Designing a minibinder for a Salmonella phage tail assembly protein

A tyrosine sits in a small hydrophobic patch on this Salmonella phage tail assembly protein, with charged side chains close by. That mixed surface is the target for a 63-residue helical minibinder. All structures and binding effects here are computed rather than measured, and may be mistaken.

Target sequence: MTDKQTLTVAGELEYGVAFNGELHYDFEMGLSTMEQTYQALDATEAACGTTEGAKADLYYRMALMARTLRRLGTIPPDALTPELLLAELTAEDYDRLLDATIAVKKKRQRVKSDTPDSALPSSPSAPTA

Starting binder: SPARRAAKRRALRLLARLAVLFVEDILDEGRRAGDSPAEVERRIEDATRHFARLLEAVIDEPD

In silico complex, binder last:
């Protein structure tokens, strides 16, 4: 079975996330799925007792990011939790992670163009004057 | 069954909340990507219609 091409974006945090006495900067961002989104919301209700309000909104964002990140430094996957991100992720670095999610979406759209498209320009390559 | 009804009610509540959060993400992504207002509006309309269908499907499940 051929592996589907992994559609991720790698990047580096500005301030990093502290874990076990070390700062972690490098990350790999994937594309979130509806399942991960539902799981993030489910976790928010379990942790906050509600899915509404500023605290729950922030928890949800961290829970979704924790599930969308394929890797953050050498932090073990089971330790990459909403609680860790709430405690250690800066707003500036969260913004960088959001930019990475947009980049993943753009990258995925380009993979779709691997199929032959009918839009071959057959006009002369020189622009008309 | 009481367990199925409780799960159904929770699913409805979570899906409704998810629809709101999904629209907020569309707005934020559109701002960051520089999408036109028309494109953002179309995505919101499509998402709203999609979530309405999901909510109806859950409502229609047997208790």
């Amino acid at each position: 079975m051929t592996d589907k091409q992994t559609l991720t974006v790698a990047g580096e945090l500005e301030y990093g996330v502290a874990f076990n006495g070390e700062l972690h900067y490098d990350f790999e961002m994937g594309l979130s799925t509806m399942e991960q989104t539902y799981q993030a919301l489910d976790a928010t209700e379990a942790a906050c007792g509600t899915t509404e309000g500023a605290k729950a909104d922030l928890y949800y964002r961290m829970a979704l990011m924790a599930r969308t990140l394929r890797r953050l430094g050498t932090i073990p996957p089971d330790a990459l939790t909403p609680e860790l991100l709430l405690a250690e992720l800066t707003a500036e670095d969260y913004d960088r992670l959001l930019d990475a999610t947009i980049a993943v979406k753009k990258k995925r759209q380009r993979v779709k163009s691997d199929t032959p498209d009918s839009a071959l320009p057959s006009s002369p390559s020189a622009p008309t004057a | 069954s009481p367990a199925r009804r409780a799960a159904k009610r929770r699913a409805l509540r979570l899906l409704a909340r998810l629809a709101v959060l999904f629209v907020e993400d569309i707005l934020d992504e559109g701002r960051r990507a520089g999408d036109s207002p028309a494109e953002v509006e179309r995505r919101i309309e499509d998402a709203t219609r999609h979530f309405a269908r999901l909510l109806e499907a859950v409502i229609d499940e047997p208790d």

The binder's first helix lays L14, L18, L21 and F22 across target M34, T37, Y38, L41 and Y60, with salt bridges on either side. Its second helix adds F51 against target M34. Each design mutates the baseline, meaning the best design so far, and only an improvement replaces it.

Design 1. With R10N, R17L, E29Y and R32Q, predicted binding comes out far weaker than for the baseline. The original side chains form salt bridges along the first helix: R10 with target D42 and E45, R17 with D57, E29 with K105, and R32 with D95 and D99. The variant cannot be placed reliably, plausibly because every replacement is neutral.

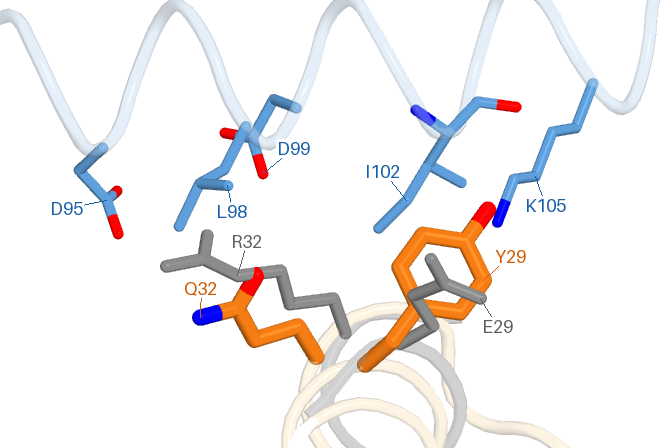
E29Y and R32Q overlaid on the earlier pose near target D95, D99 and K105, with old side chains gray, new ones orange and target residues blue. Throughout, dashed lines are the polar contacts of just the one model drawn; some don't hold up in repeat predictions, and the text doesn't count them.

Design 2. Of the baseline and the variant carrying R13N, L21E, F22V and D28F, the better predicted binder is the baseline. There, binder R13 pairs with target E45, L21 rests on Y60, F22 meets M34, and D28 grazes L98. No dependable pose emerges for the variant. Putting a charge where leucine covers an aromatic ring is one possible cost.

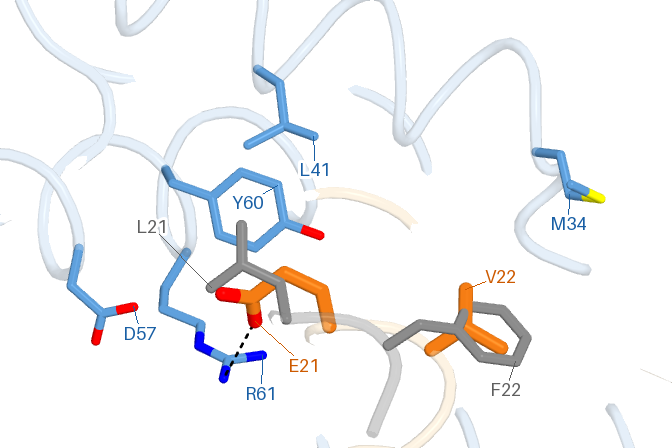
L21E and F22V near target M34, Y60 and R61.

Design 3. In this model, A11I and R32A appear to leave the binder worse at binding. Binder A11 only brushes target Y38, whereas R32 pairs with D95 and D99 and lies against L98 and I102. Alanine has neither the charge nor the reach for that job, though without a trustworthy pose, crowding by isoleucine remains possible too.

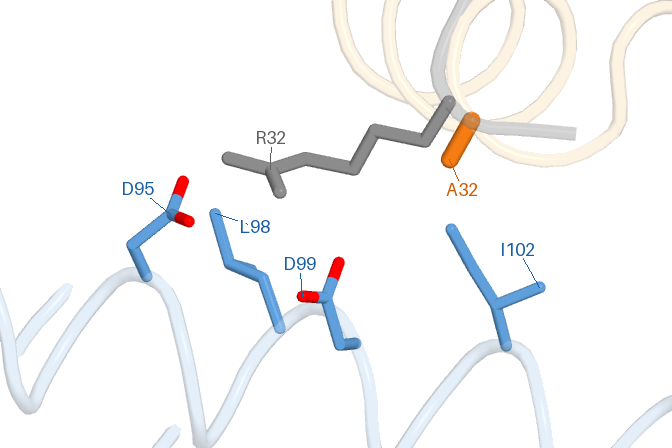
R32A overlaid on the earlier pose beside target D95, L98, D99 and I102.

Design 4. Placing R13Y, R17N, E24D and R32N in the baseline shifts predicted binding sharply for the worse. Binder R17 normally lies along target L41 and E52, hydrogen bonds to the T51 backbone and pairs with D57, while E24 pairs with R61. The variant's position is uncertain, but stripping arginines from these acidic surroundings probably hurts.

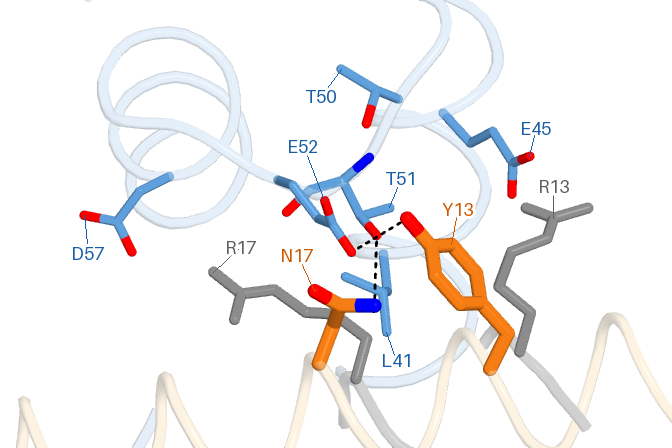
R17N and R13Y near target L41, E45, T51, E52 and D57.

Design 5. With L14M and F51L, computed binding comes out about equal to the baseline, so neither is kept. The flexible methionine retains target Y38 and L41 and adds E45 and T51, while the smaller L51 almost loses M34. The pose shifts, bringing binder F22 onto target T37 and taking R32 off I102. Gains and losses may cancel.

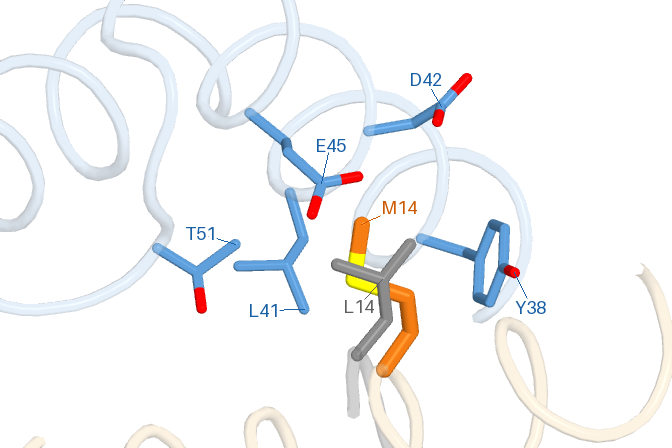
L14M among target Y38, L41, E45 and T51.

Design 6. Between the baseline and the variant with F22Q and L55K, the better predicted binder is the variant, and both mutations carry forward. Binder F22 gives up its packing against target M34, and neither Q22 nor either residue at 55 holds a lasting contact. The contacts do not explain the gain.

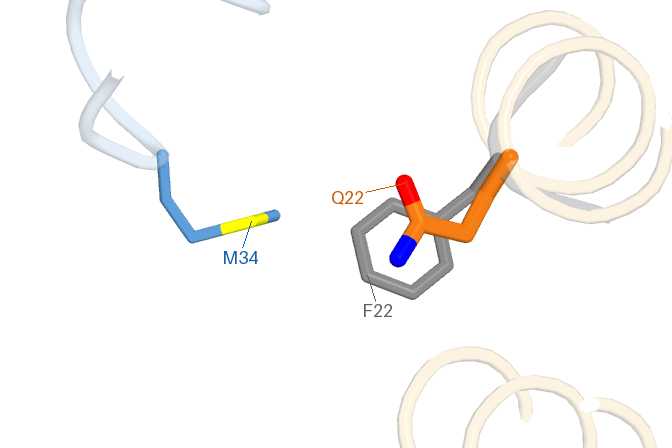
F22Q beside target M34.

Design 7. In this model, A7E and D28V appear to make a better binder, which becomes the baseline. Position 7 stays off the target, and valine skims target L98 just as aspartate does. Elsewhere, binder L15 settles against target Y38 while R32 loses I102. A nonpolar neighbor may suit L98, but neither mutation is tested alone.

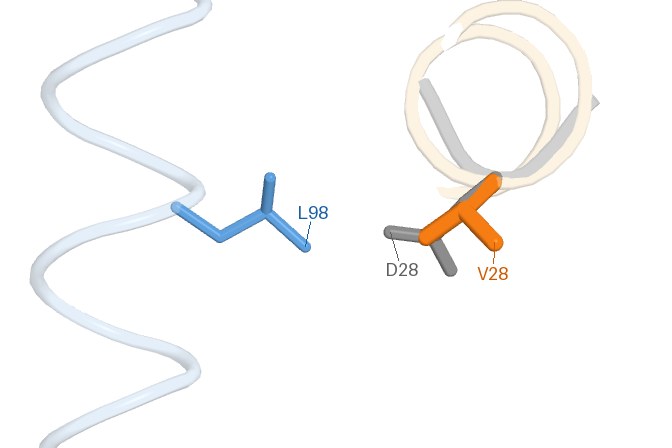
D28V beside target L98.

Design 8. Adding A11V, L14F, L18I and L21V shifts predicted binding very unfavorably, leaving no clear pose. In the baseline, A11 and L14 lie by target Y38, L18 nestles among T37, Y38, L41 and Y60, and L21 also touches Y60. Every replacement is hydrophobic, which suggests that this patch is sensitive to side-chain shape.

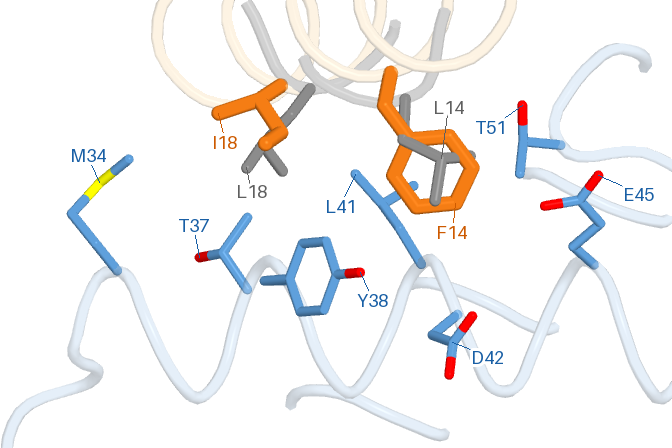
L14F and L18I near target T37, Y38 and L41.

Design 9. With L18T and E29D, modelled binding comes out much weaker. Threonine puts a shorter, polar group at the center of the hydrophobic patch. Aspartate keeps the charge of binder E29 but has less reach toward its target partners, I102 and K105. Either could be responsible, and the new contacts are unresolved.

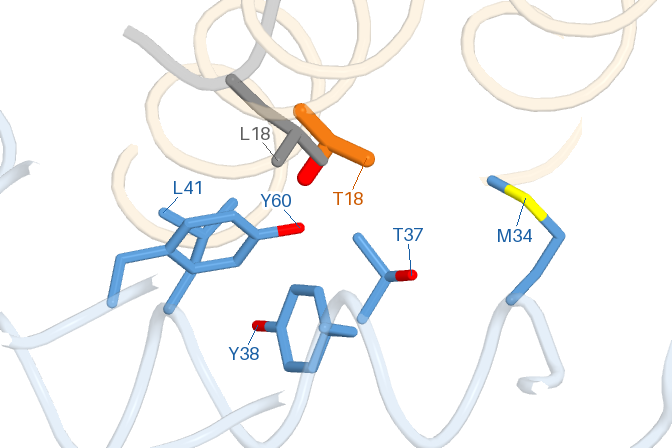
L18T among target T37, Y38, L41 and Y60.

Design 10. Of the baseline and the variant with R10H and R32K, the better predicted binder is the baseline, by a wide margin. Histidine trades salt bridges with target D42 and E45 for hydrogen bonds, while lysine still pairs with D95 and D99 but leaves L98. Binder L15 also loses target Y38, and L18 loses Y60, so part of the cost may be looser central packing.

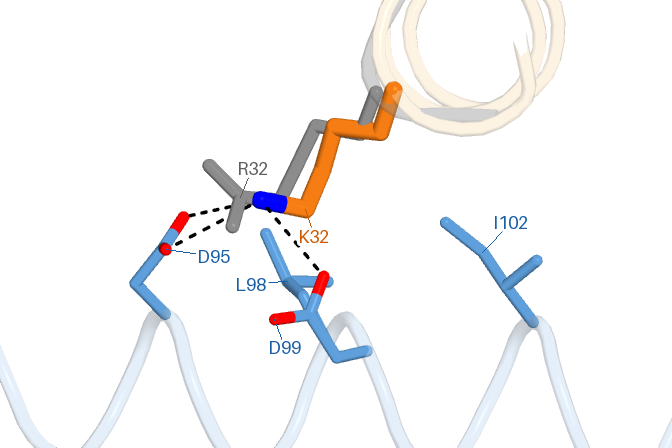
R32K beside target D95, L98, D99 and I102.

Design 11. In this model, L15F and E24H appear to weaken binding. Phenylalanine only grazes target Y38, where leucine packs. Histidine removes the like-charge encounter between binder E24 and target D57, but reduces the salt bridge with R61 to a hydrogen bond, possibly a poor exchange.

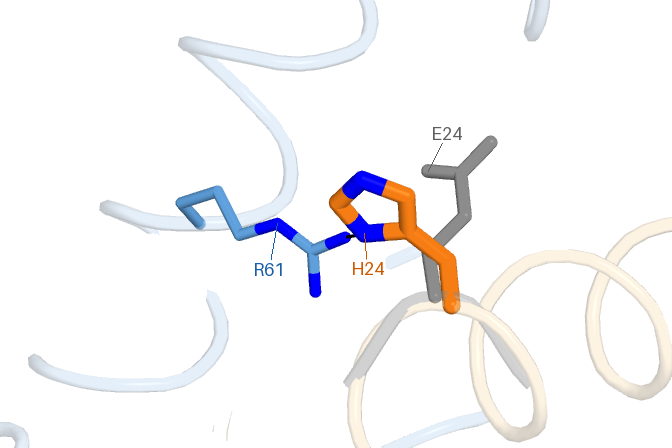
E24H beside target R61.

Design 12. Introducing R17N, L18F and E29Y moves predicted binding steeply downward. Asparagine cannot reproduce arginine's salt bridge to target D57, nor tyrosine glutamate's to K105. Phenylalanine may also be too bulky for the leucine's place by target Y38 and Y60, though there is no reliable pose to check.

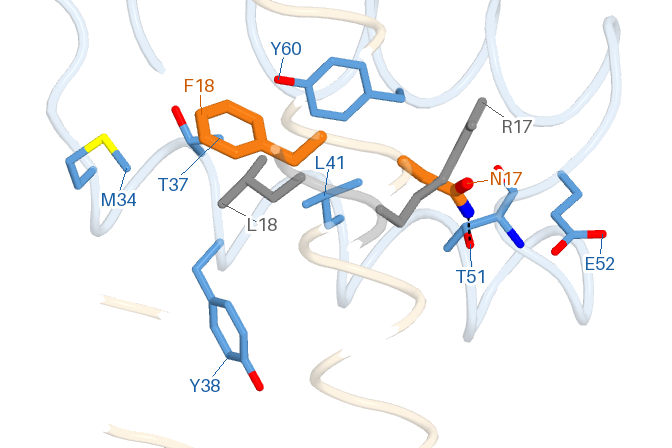
L18F and R17N near target Y38, L41, E52 and Y60.

Design 13. With L12A, R49A, F51Y and E56Q, predicted binding comes out stronger, and all join the baseline. Tyrosine keeps an aromatic ring against target M34, a favorable partner for methionine. The other positions make no persistent target contact before or after, so the source of the gain is unclear.

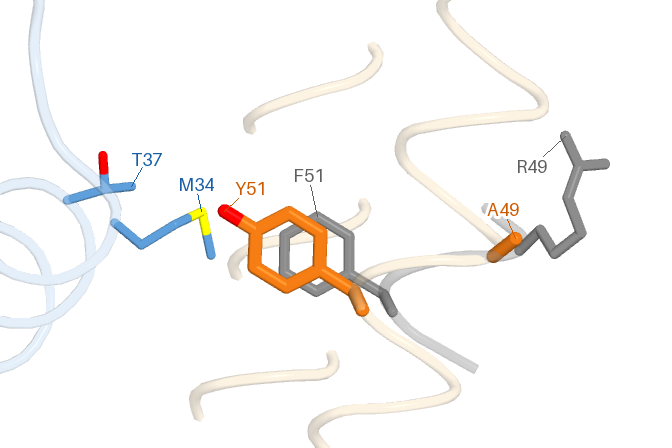
F51Y and R49A with target M34 and T37.

Design 14. Between the baseline and the variant with L15F, T48R and H50L, predictions favor the variant, which takes over. F15 keeps the packing against target Y38, L50 gives M34 a more hydrophobic partner than histidine, and position 48 stays uninvolved. Binder E29 gains target L98, and binder R43 no longer sits near the like-charged target K105. Since L15F also appears in the weaker design 11, the accompanying changes seem to matter.

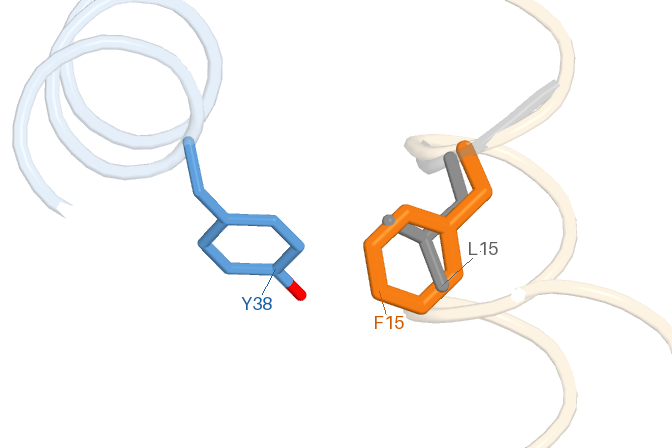
L15F beside target Y38.

Design 15. In this model, L18V and Q22T appear to leave the binder far worse off, with no convincing pose. Binder Q22 only brushes target T37 and Y60, whereas L18 packs against those as well as Y38 and L41. The shorter valine may fail to fill that space, although threonine could contribute.

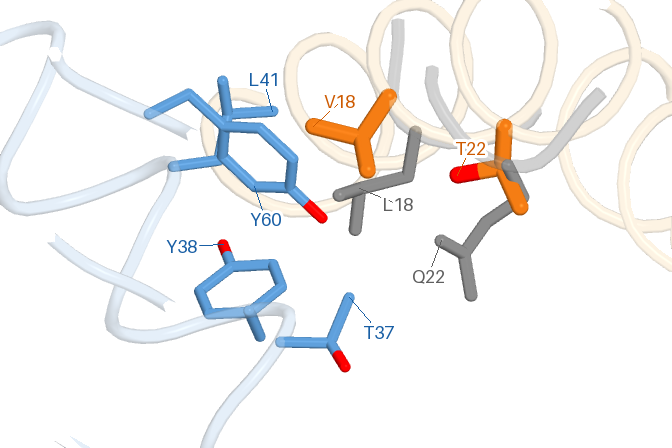
L18V and Q22T overlaid on the earlier pose near target T37, Y38, L41 and Y60.

Design 16. Putting R17N and L21V into the baseline lowers expected binding greatly. The variant's placement is unsettled, but both side chains shrink. Asparagine probably cannot span target L41, T51, E52 and D57 as arginine does, and valine may fall short of Y60.

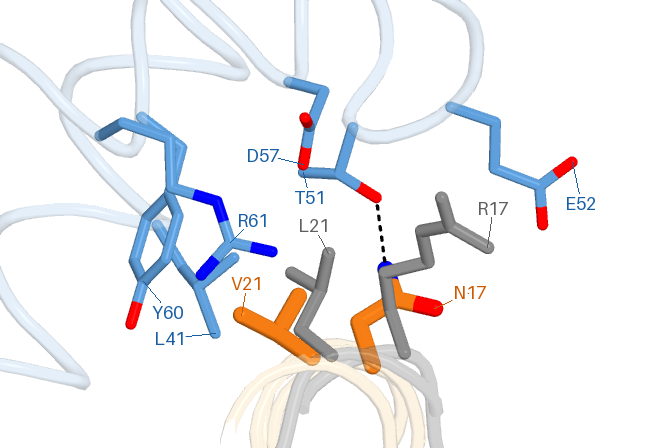
R17N and L21V near target T51, E52, D57 and Y60.

Design 17. With R10K, Q22K and L27E, predicted binding comes out about level, and the baseline stays. K10 keeps the salt bridge to target D42 but drops E45, K22 approaches the like-charged K105, and position 27 remains out of contact. New packing of binder L14 on target D42 and L21 on L41 may compensate.

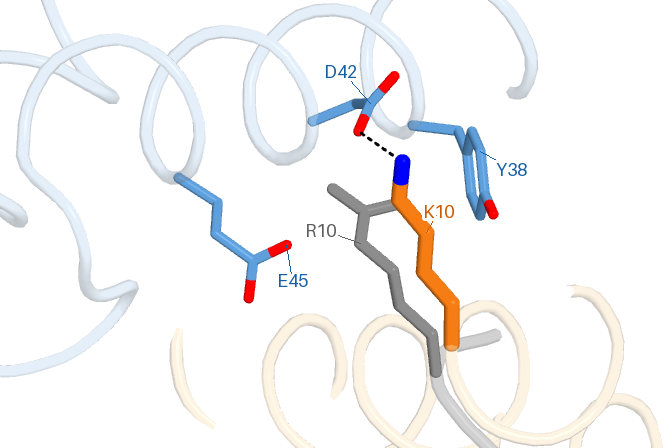
R10K near target Y38, D42 and E45.

The best overall is design 14, which combines the mutations from designs 6, 7, 13 and 14. It is predicted to bind far better than the start, with a confidently modelled interface.

Final binder: SPARRAEKRRAARLFARLAVLQVEDILVEGRRAGDSPAEVERRIEDARALYARLKQAVIDEPD

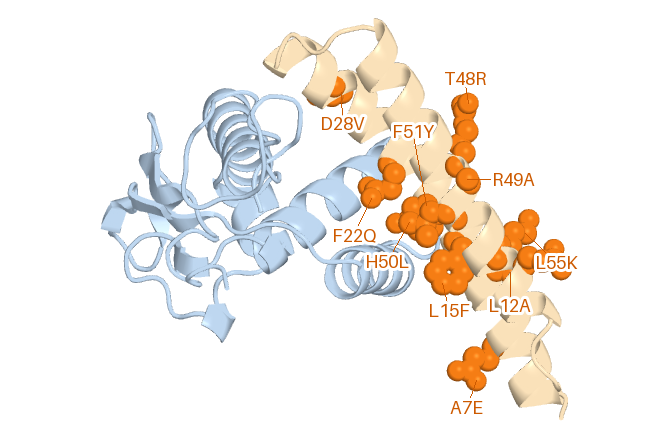
The final complex, with the target pale blue, the binder pale orange and side chains that differ from the start as orange spheres.

The predictions favor a hydrophobic center with leucines at binder positions 14, 18 and 21 covering target T37, Y38, L41 and Y60. Methionine seems tolerable at 14, and leucine or phenylalanine at 15 can pack against Y38. On the second helix, L50 and an aromatic residue at 51 suit target M34, while position 22 can be polar.

Around that center, they favor long, complementary charges: binder R10 and R13 toward the target's D42 and E45 patch, R17 toward D57, E24 and D25 toward R61, E29 toward K105, and R32 toward D95 and D99. Above all, they argue against replacing R17, L18, L21, E29 or R32, even with similar residues. Every design that does so is predicted to bind worse, although the mutations always come in groups, so each position's share remains an inference.